# Mutating a minibinder against ribosomal protein uL2

The starting design was a 63-residue helical minibinder that lay against large ribosomal subunit protein uL2, mainly through its first helix. Nothing here was measured: the structures were computed, and every binding outcome was inferred from them.

Target: MGRVIRGQRKGAGSVFKAHVKHRKGAAKLRHIDFAERHGYIKGIVKDIIHDPGRGAPLAKVMFRDPYRFKKRTELFIAAEGIHTGQFIYCGKKAQLNIGNVLPVGTMPEGTIVCCLEEKPGDRGKLARASGNYATVISHNPETKKSRVKLPSGSKKVISSANRAVVGVVAGGGRIDKPILKAGRAYHKYKAKRNCWPRVRGVAMNPVEHPFGGGNHQHIGKPSTIRRDAPAGRKVGLIAARRTGRLRGTKTVQDKEN

Starting design: GLEEWYELFIEVLNQLYDLFEERYGDDDDAEEKYDELLRRFYSYIRQGISLEEIYERLRRELQ

Predicted complex (target, then binder):
Amino acid sequence: MGRVIRGQRKGAGSVFKAHVKHRKGAAKLRHIDFAERHGYIKGIVKDIIHDPGRGAPLAKVMFRDPYRFKKRTELFIAAEGIHTGQFIYCGKKAQLNIGNVLPVGTMPEGTIVCCLEEKPGDRGKLARASGNYATVISHNPETKKSRVKLPSGSKKVISSANRAVVGVVAGGGRIDKPILKAGRAYHKYKAKRNCWPRVRGVAMNPVEHPFGGGNHQHIGKPSTIRRDAPAGRKVGLIAARRTGRLRGTKTVQDKEN
Amino acid sequence: GLEEWYELFIEVLNQLYDLFEERYGDDDDAEEKYDELLRRFYSYIRQGISLEEIYERLRRELQ
Repeated sequence: MGRVIRGQRKGAGSVFKAHVKHRKGAAKLRHIDFAERHGYIKGIVKDIIHDPGRGAPLAKVMFRDPYRFKKRTELFIAAEGIHTGQFIYCGKKAQLNIGNVLPVGTMPEGTIVCCLEEKPGDRGKLARASGNYATVISHNPETKKSRVKLPSGSKKVISSANRAVVGVVAGGGRIDKPILKAGRAYHKYKAKRNCWPRVRGVAMNPVEHPFGGGNHQHIGKPSTIRRDAPAGRKVGLIAARRTGRLRGTKTVQDKEN
Repeated sequence: GLEEWYELFIEVLNQLYDLFEERYGDDDDAEEKYDELLRRFYSYIRQGISLEEIYERLRRELQ
């Protein structure tokens, strides 16, 4: 017996829907086309803008239409160091310069990239958050695959045809600065969705949350729960195989080999 | 090879676009003129004229 918990209510949407009214649009690479597969196409950065709810700035890049005398504007996540008036080249034959979009197979090992495609032509899925980047590790020309290091530290094998933007996503350092006060947190999440402030389950009454109640704030039962637990009970460490750290203190430089 | 021809094809189109924009980019009927340029370009390809020769012919018209 008990009320529907907050996690169950989020599934219906309503007041928990993302606040998207002022978002500037989806930031995606160009649709891959003949010009990008076999050569390059030139665009110009017309404006660098803020997208509400995103830490990275966006770049409005104007490209020509390959089939008509028209210009088409694309919305990219801005790489650090690009500016209004800069030319951006997209395609297999583009030069390896910051802001240009190329297949990873054309890039030397060690190249720093962002907005990396996970599958060919998906228009950029990986390394999109402010200050993030992926690194091109190696190529296998026989299989036409490339190995990359993702922002998480994980290594992944992808098609060499996958495109990426050369450089680091702009707006880095955002996470190094503490928010410090509730007012800043309020404005941060107002642009995103209704998810702040977060009330801990242990601070609730028993009817509101499985961890609620008692004279002291504590879980009062095992923190792990089976994967097939019913909605409203499935809280904590869902389907945990174990708890605790699998490795000791992590050293960043140990991961760069 | 075929891949080298595709690369030249894109390069010629890039160059012709830049020349066209320089000469006619501000004209009210630029889109119509560009469509005509493209029709001629593809017509020359169908005739089997080399991309280098197509570029030279159309470049002279744009200068």

Early in helix 1, the binder's Tyr6, Phe9 and Ile10 gathered around target Phe34. Acidic side chains along that helix paired with the target's Arg64, Lys71, Lys92 and Lys93, while helix 2 met the target loop bearing Tyr67, Arg68 and Phe69. Each design was made from the running best and compared with it, and mutations were carried forward only where stated.

## Glu11 to Lys

Binder Glu11, in helix 1, hydrogen-bonded to target Tyr40. With lysine there, predicted binding was weaker. No reliable pose emerged, but a positive charge may be unwelcome on this basic surface.

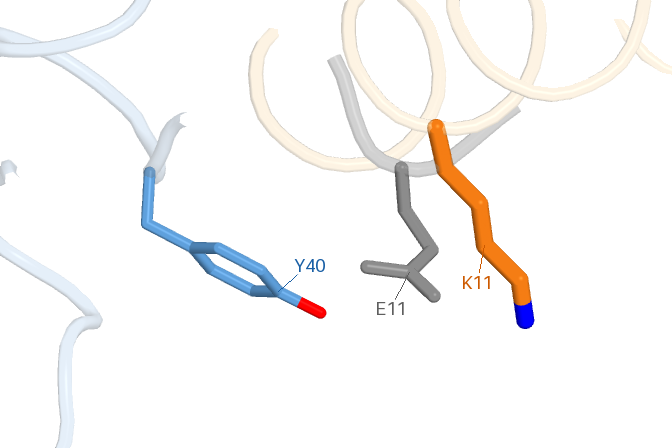
Glu11 to Lys beside target Tyr40, with the old side chain gray, the new one orange and the target's residues blue. Here and below, any dashes link polar atoms that lie close in one sampled model; the text goes by what most predictions agree on, which may be fewer bonds.

## Tyr17 to Phe

Further along helix 1, Tyr17 rested against target Arg64, Phe69 and Lys71. Phenylalanine brought a predicted loss, and the binder's placement became uncertain. Only a hydroxyl had been removed, which suggests that a polar tip was useful here.

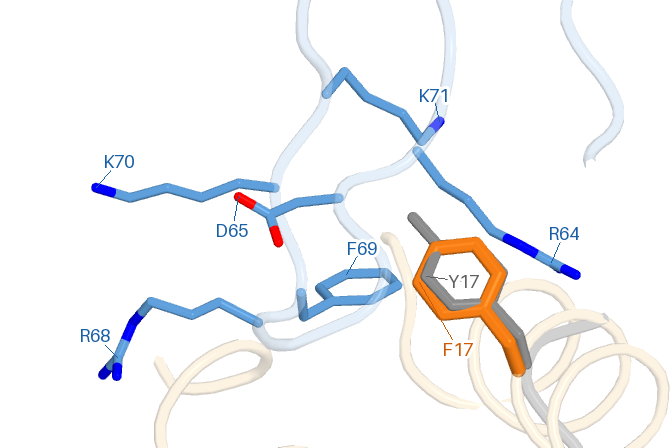
Tyr17 to Phe, laid onto the earlier pose, near target Arg64, Phe69 and Lys71.

## Ala30 to Phe

Ala30, in the binder's second helix, touched target Phe69. Predicted affinity decreased sharply with phenylalanine. The complex could not be modelled with confidence, perhaps because a ring did not fit where a methyl group had sat.

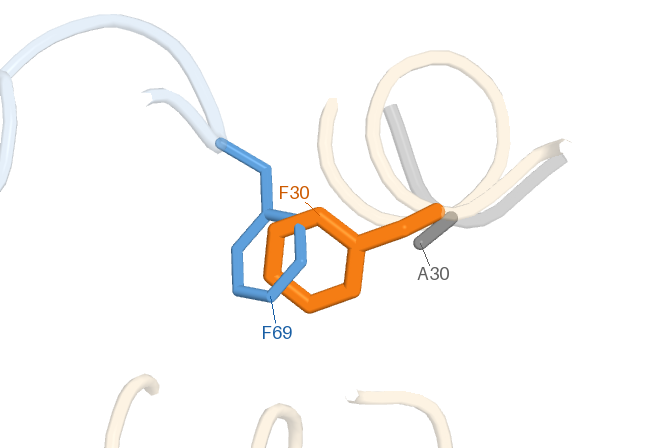
Ala30 to Phe, superimposed on the earlier pose beside target Phe69.

## Leu38 to Met

Leu38, also in helix 2, leaned on target Tyr67. Methionine gave a predicted gain, and this design became the running best. Met38 had no lasting contact with the target, although binder Glu11 now nestled against target Tyr40. The contacts do not readily explain the gain.

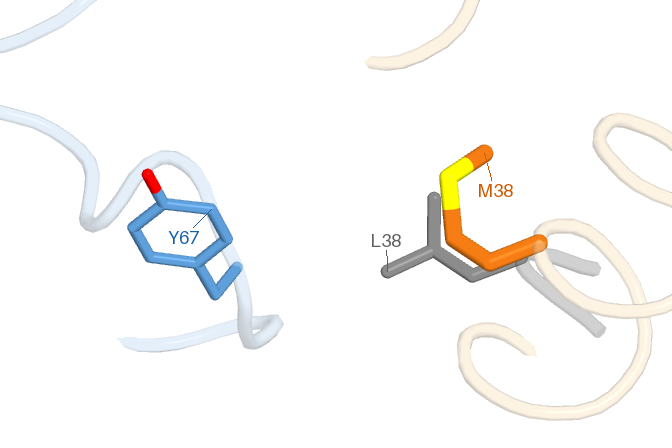
Leu38 to Met, shown with target Tyr67.

## Tyr17 to Arg and Tyr34 to Trp

Binder Tyr17 lay against target Arg64 and Phe69, and binder Tyr34, in helix 2, against target Arg68 and Phe69. With both replaced, predicted binding was stronger, and the pair was carried forward.

Both new residues kept that packing and added hydrogen bonds to the target's backbone, Arg17 at Asp65 and Arg68, and Trp34 at Tyr67. These bonds may have outweighed the repulsion between Arg17 and nearby target Arg64, though neither mutation can be credited alone. Binder Glu21 also switched its salt bridge from target Lys71 to Arg64, and binder Glu7 gained one with target Lys92.

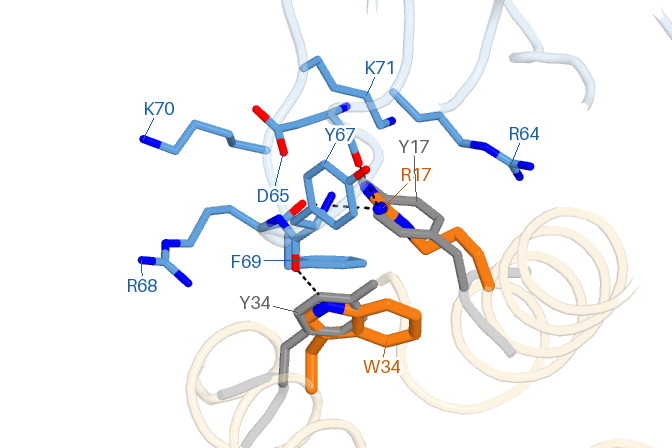
Tyr17 to Arg and Tyr34 to Trp, with target Arg64, Asp65, Tyr67, Arg68 and Phe69.

## Glu7 to His

Glu7, in helix 1, formed salt bridges with target Lys92 and Lys93. The predicted effect of histidine was negative. It still touched Lys93 but made neither bridge, so the charge probably mattered.

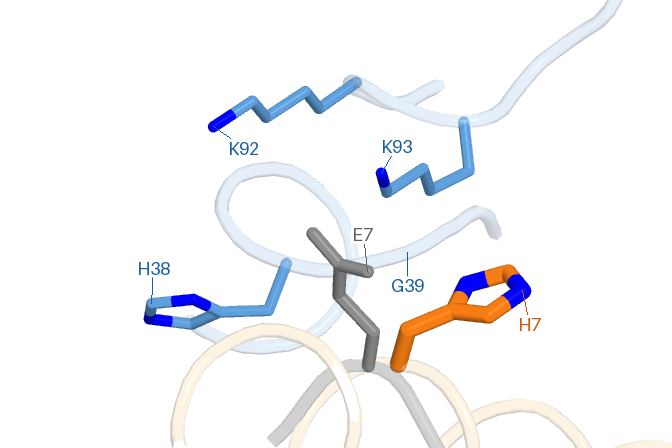
Glu7 to His near target His38, Lys92 and Lys93.

## Glu7 to Ser and Asn14 to Tyr

Binder Glu7 paired with the two target lysines, while Asn14, two turns along, lay against target Tyr40 and hydrogen-bonded to its backbone. The double mutation caused a large predicted loss and left no dependable pose. Lost charge, crowding by the new ring, or both could have been responsible.

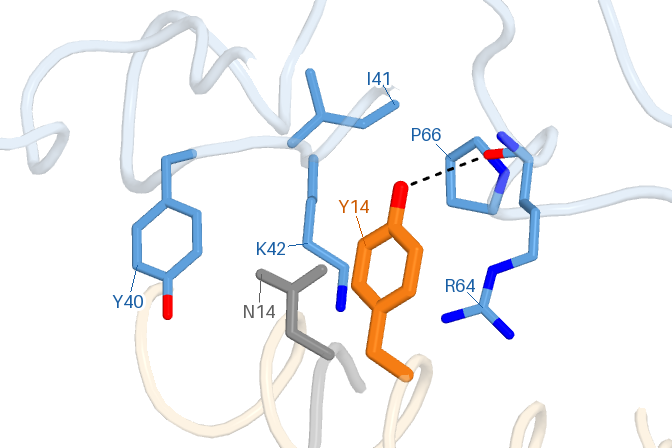
Asn14 to Tyr among target Tyr40, Lys42 and Arg64.

## Ile10 to Tyr

Ile10, in helix 1, sat against target Phe34, Ala35 and Gly39. Predicted affinity increased with tyrosine, which joined the running best.

The ring kept those neighbours, reached target His38 and Tyr67, and hydrogen-bonded to the latter. Spanning the target's helix and loop plausibly explains the gain. Elsewhere, binder Asn14 bonded to target Arg64, and binder Glu31 and Asp35 formed salt bridges with target Arg68, while binder Phe9 left target Phe34.

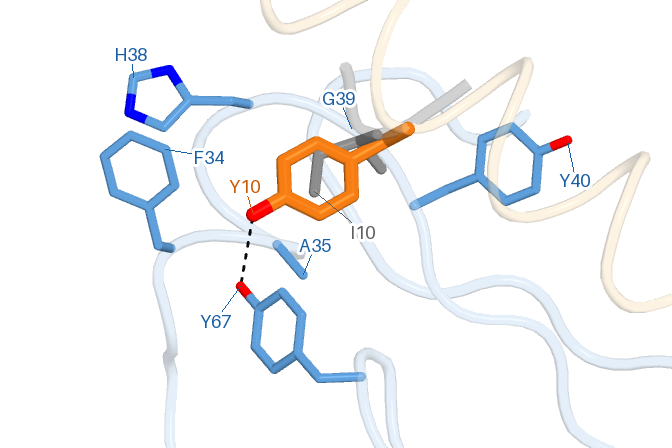
Ile10 to Tyr among target Phe34, Ala35, His38, Gly39 and Tyr67.

## Asp28 to Glu

Asp28 lay in a binder loop, without any persistent target contact. Glutamate left predicted binding essentially unchanged and was not kept. It too stayed clear of the target. Binder Glu31 and Asp35 lost their bridges to target Arg68, which suggests that those pairs contributed little.

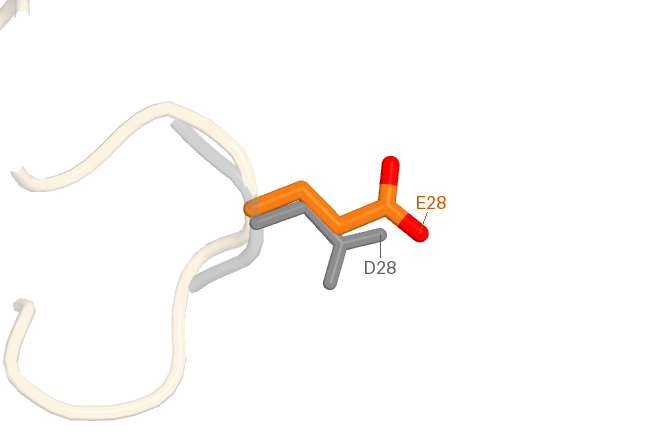
Asp28 to Glu, with no target residue near enough to draw.

## Tyr10 to Met

Binder Tyr10 stretched from target Phe34 across to Tyr67. Methionine made predicted binding weaker. It preserved the contacts around the target helix but lost both the packing and the hydrogen bond at Tyr67, a likely source of the cost. The bond from binder Asn14 to target Arg64 also disappeared.

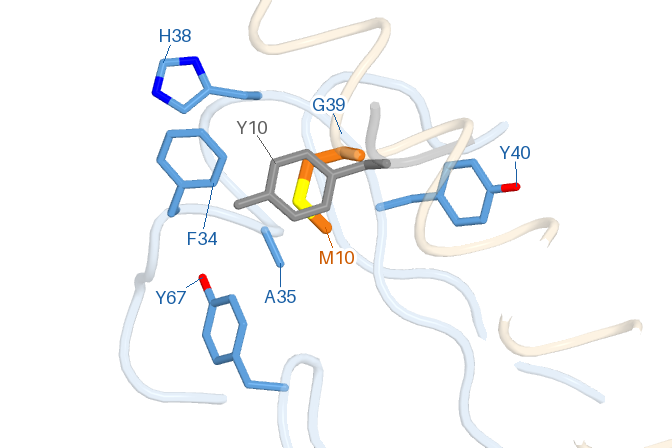
Tyr10 to Met with target Phe34, His38 and Tyr67.

## Tyr10 to Met and Asp18 to Trp

Binder Tyr10 bonded to target Tyr67, and Asp18, in the same helix, formed salt bridges with target Lys42 and Arg64. The predicted effect of mutating both was strongly negative.

Met10 again missed Tyr67. Trp18 spread over target Lys42, Ile44, Arg64 and Phe87, but could not form the bridges. Since Met10 alone had cost less, the added packing seems to have been a poor substitute for charge pairing.

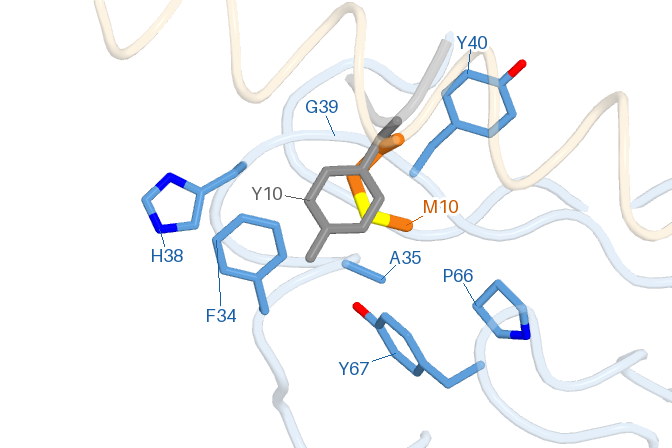
Tyr10 to Met in the double mutant, near target Phe34, Ala35, Gly39 and Tyr67.

## Tyr10 to Ile and Arg17 to Lys

Both binder residues hydrogen-bonded to the target loop, Tyr10 at Tyr67 and Arg17 at the backbone of Asp65 and Arg68. Predicted affinity decreased greatly when they were changed together, and the pose was unresolved. Isoleucine had been tolerated earlier, which cast suspicion on lysine, although this design did not separate the two.

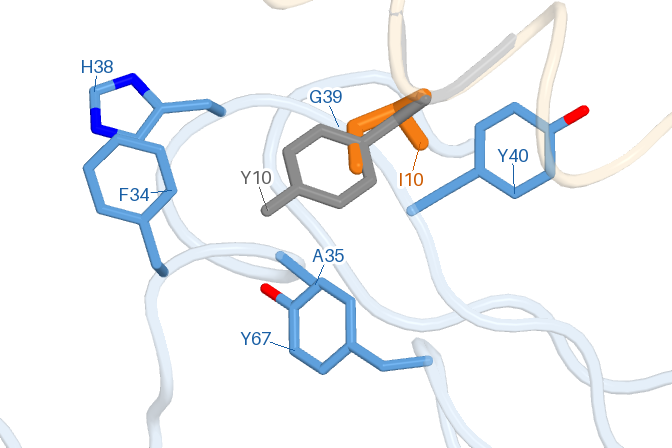
Tyr10 to Ile, overlaid on the earlier pose, with target Phe34, His38 and Tyr67.

## Arg17 to Lys

Besides its backbone bonds, binder Arg17 lay along target Arg64 and Phe69. Lysine alone produced a large predicted loss, with no trustworthy pose. Positive charge was evidently insufficient. Arginine's flat guanidinium group can donate hydrogen bonds across a wider span than lysine's amine, which may be what this loop required.

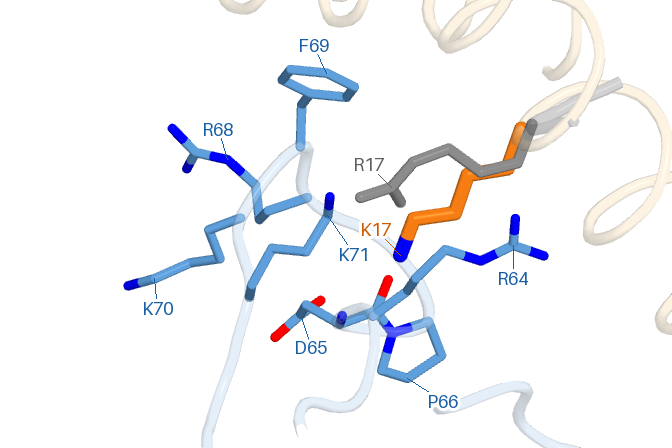
Arg17 to Lys, placed on the earlier pose, near target Arg64, Asp65, Arg68 and Phe69.

## Glu7 to Gly and Asn14 to Gly

Binder Glu7 bridged to target Lys92 and Lys93, and binder Asn14 bonded to target Tyr40 and Arg64. With two glycines, predicted binding was much weaker and the binder could not be placed reliably. Glycine removes those side chains and can also destabilize a helix, so the causes could not be separated.

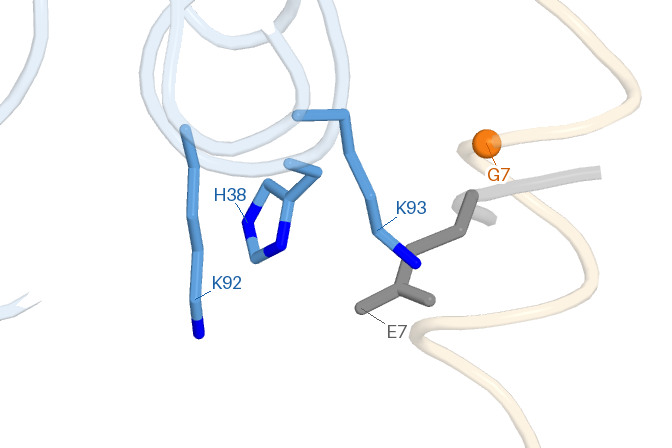
Glu7 to Gly beside target His38, Lys92 and Lys93.

## Arg17 to Asp

Binder Arg17 held the target loop's backbone while sitting close to the like charge of target Arg64. Aspartate led to a steep predicted loss and no convincing pose. Although its charge complements Arg64, it is short and lacks donor groups, so it probably could not engage the backbone.

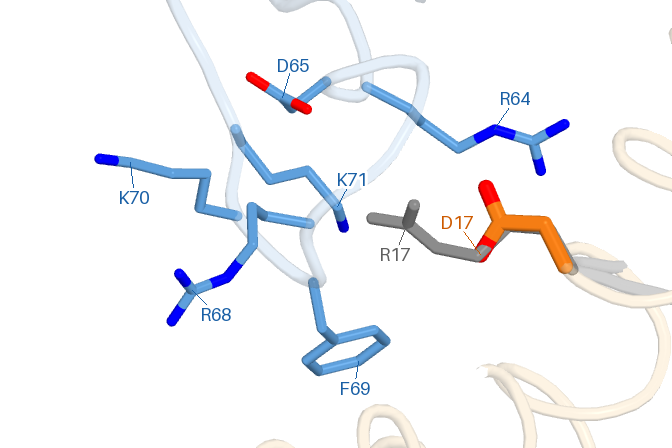
Arg17 to Asp, laid onto the earlier pose, with target Arg64, Asp65 and Arg68.

## Glu11 to Arg

Binder Glu11 both rested on target Tyr40 and hydrogen-bonded to it. Predicted affinity decreased with arginine. The new side chain only grazed Tyr40, and binder Glu7 lost its bridge to target Lys92. As with lysine earlier, a basic residue seemed ill suited to this position.

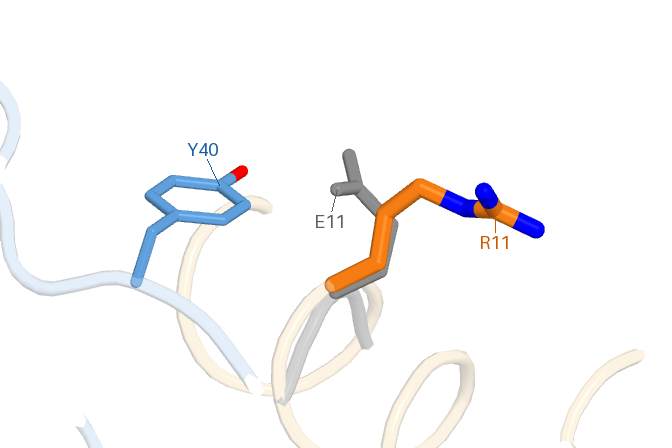
Glu11 to Arg next to target Tyr40.

## Tyr10 to Ser

Binder Tyr10 contacted target Phe34, Ala35, His38, Gly39 and Tyr67. Serine had a strongly negative predicted effect, leaving the binding mode uncertain. Its hydroxyl was presumably of little use without the ring's reach and nonpolar surface.

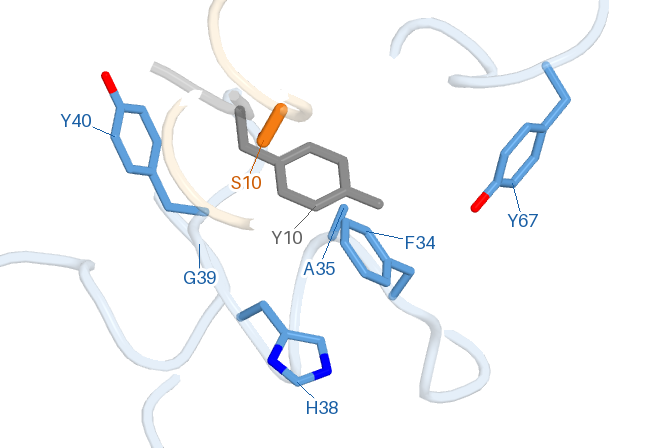
Tyr10 to Ser among target Phe34, Ala35, His38 and Tyr67.

## Asn14 to Val

Binder Asn14 hydrogen-bonded to the target at Arg64 and the backbone of Tyr40. Predicted binding was far weaker with valine, and no clear pose was found. Valine's side chain cannot make those bonds and is poorly suited to helices, and either could have contributed.

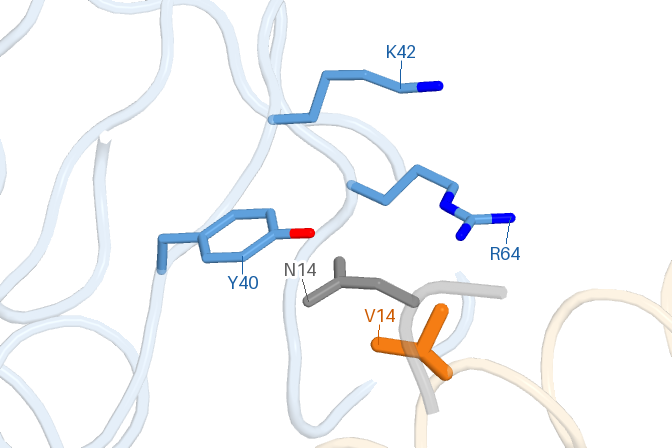
Asn14 to Val near target Tyr40, Lys42 and Arg64.

## The final design

The overall best carried Leu38 to Met, Tyr17 to Arg, Tyr34 to Trp and Ile10 to Tyr. Its predicted binding was far stronger than that of the starting design, and its interface was modelled with confidence.

Final design: GLEEWYELFYEVLNQLRDLFEERYGDDDDAEEKWDELMRRFYSYIRQGISLEEIYERLRRELQ

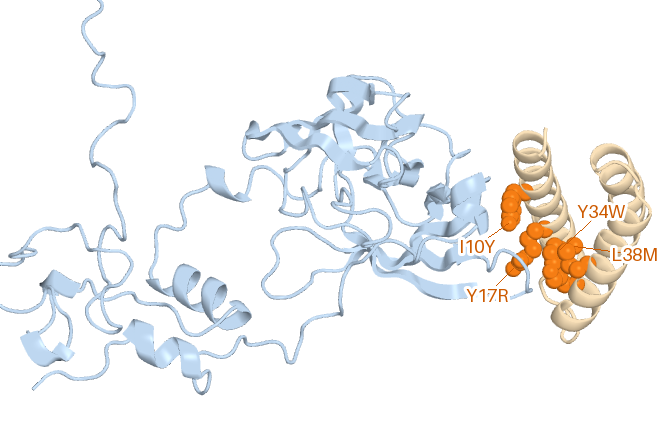
The final complex, with the target pale blue, the binder pale orange and the side chains that differ from the start as orange spheres.

## What this target wants from a binder

The predictions favored a binder that combined packing with hydrogen bonds to the target loop from Asp65 to Phe69. At binder position 10 they preferred tyrosine, which reached from the target helix to Tyr67, over isoleucine, methionine and especially serine. Binder Arg17 and Trp34 were favored as a pair that bonded to the loop's backbone, and neither lysine nor aspartate could replace the arginine. Binder Met38 was also preferred, for no evident structural reason.

Along helix 1, the predictions favored polar side chains matched to a basic surface: Glu7 for target Lys92 and Lys93, Glu11 for target Tyr40, Asn14 for target Arg64 and the Tyr40 backbone, and probably Asp18 for target Lys42 and Arg64. They disfavored a positive charge at binder position 11, a bulky ring at position 30, and giving up salt bridges or hydrogen bonds for nonpolar bulk.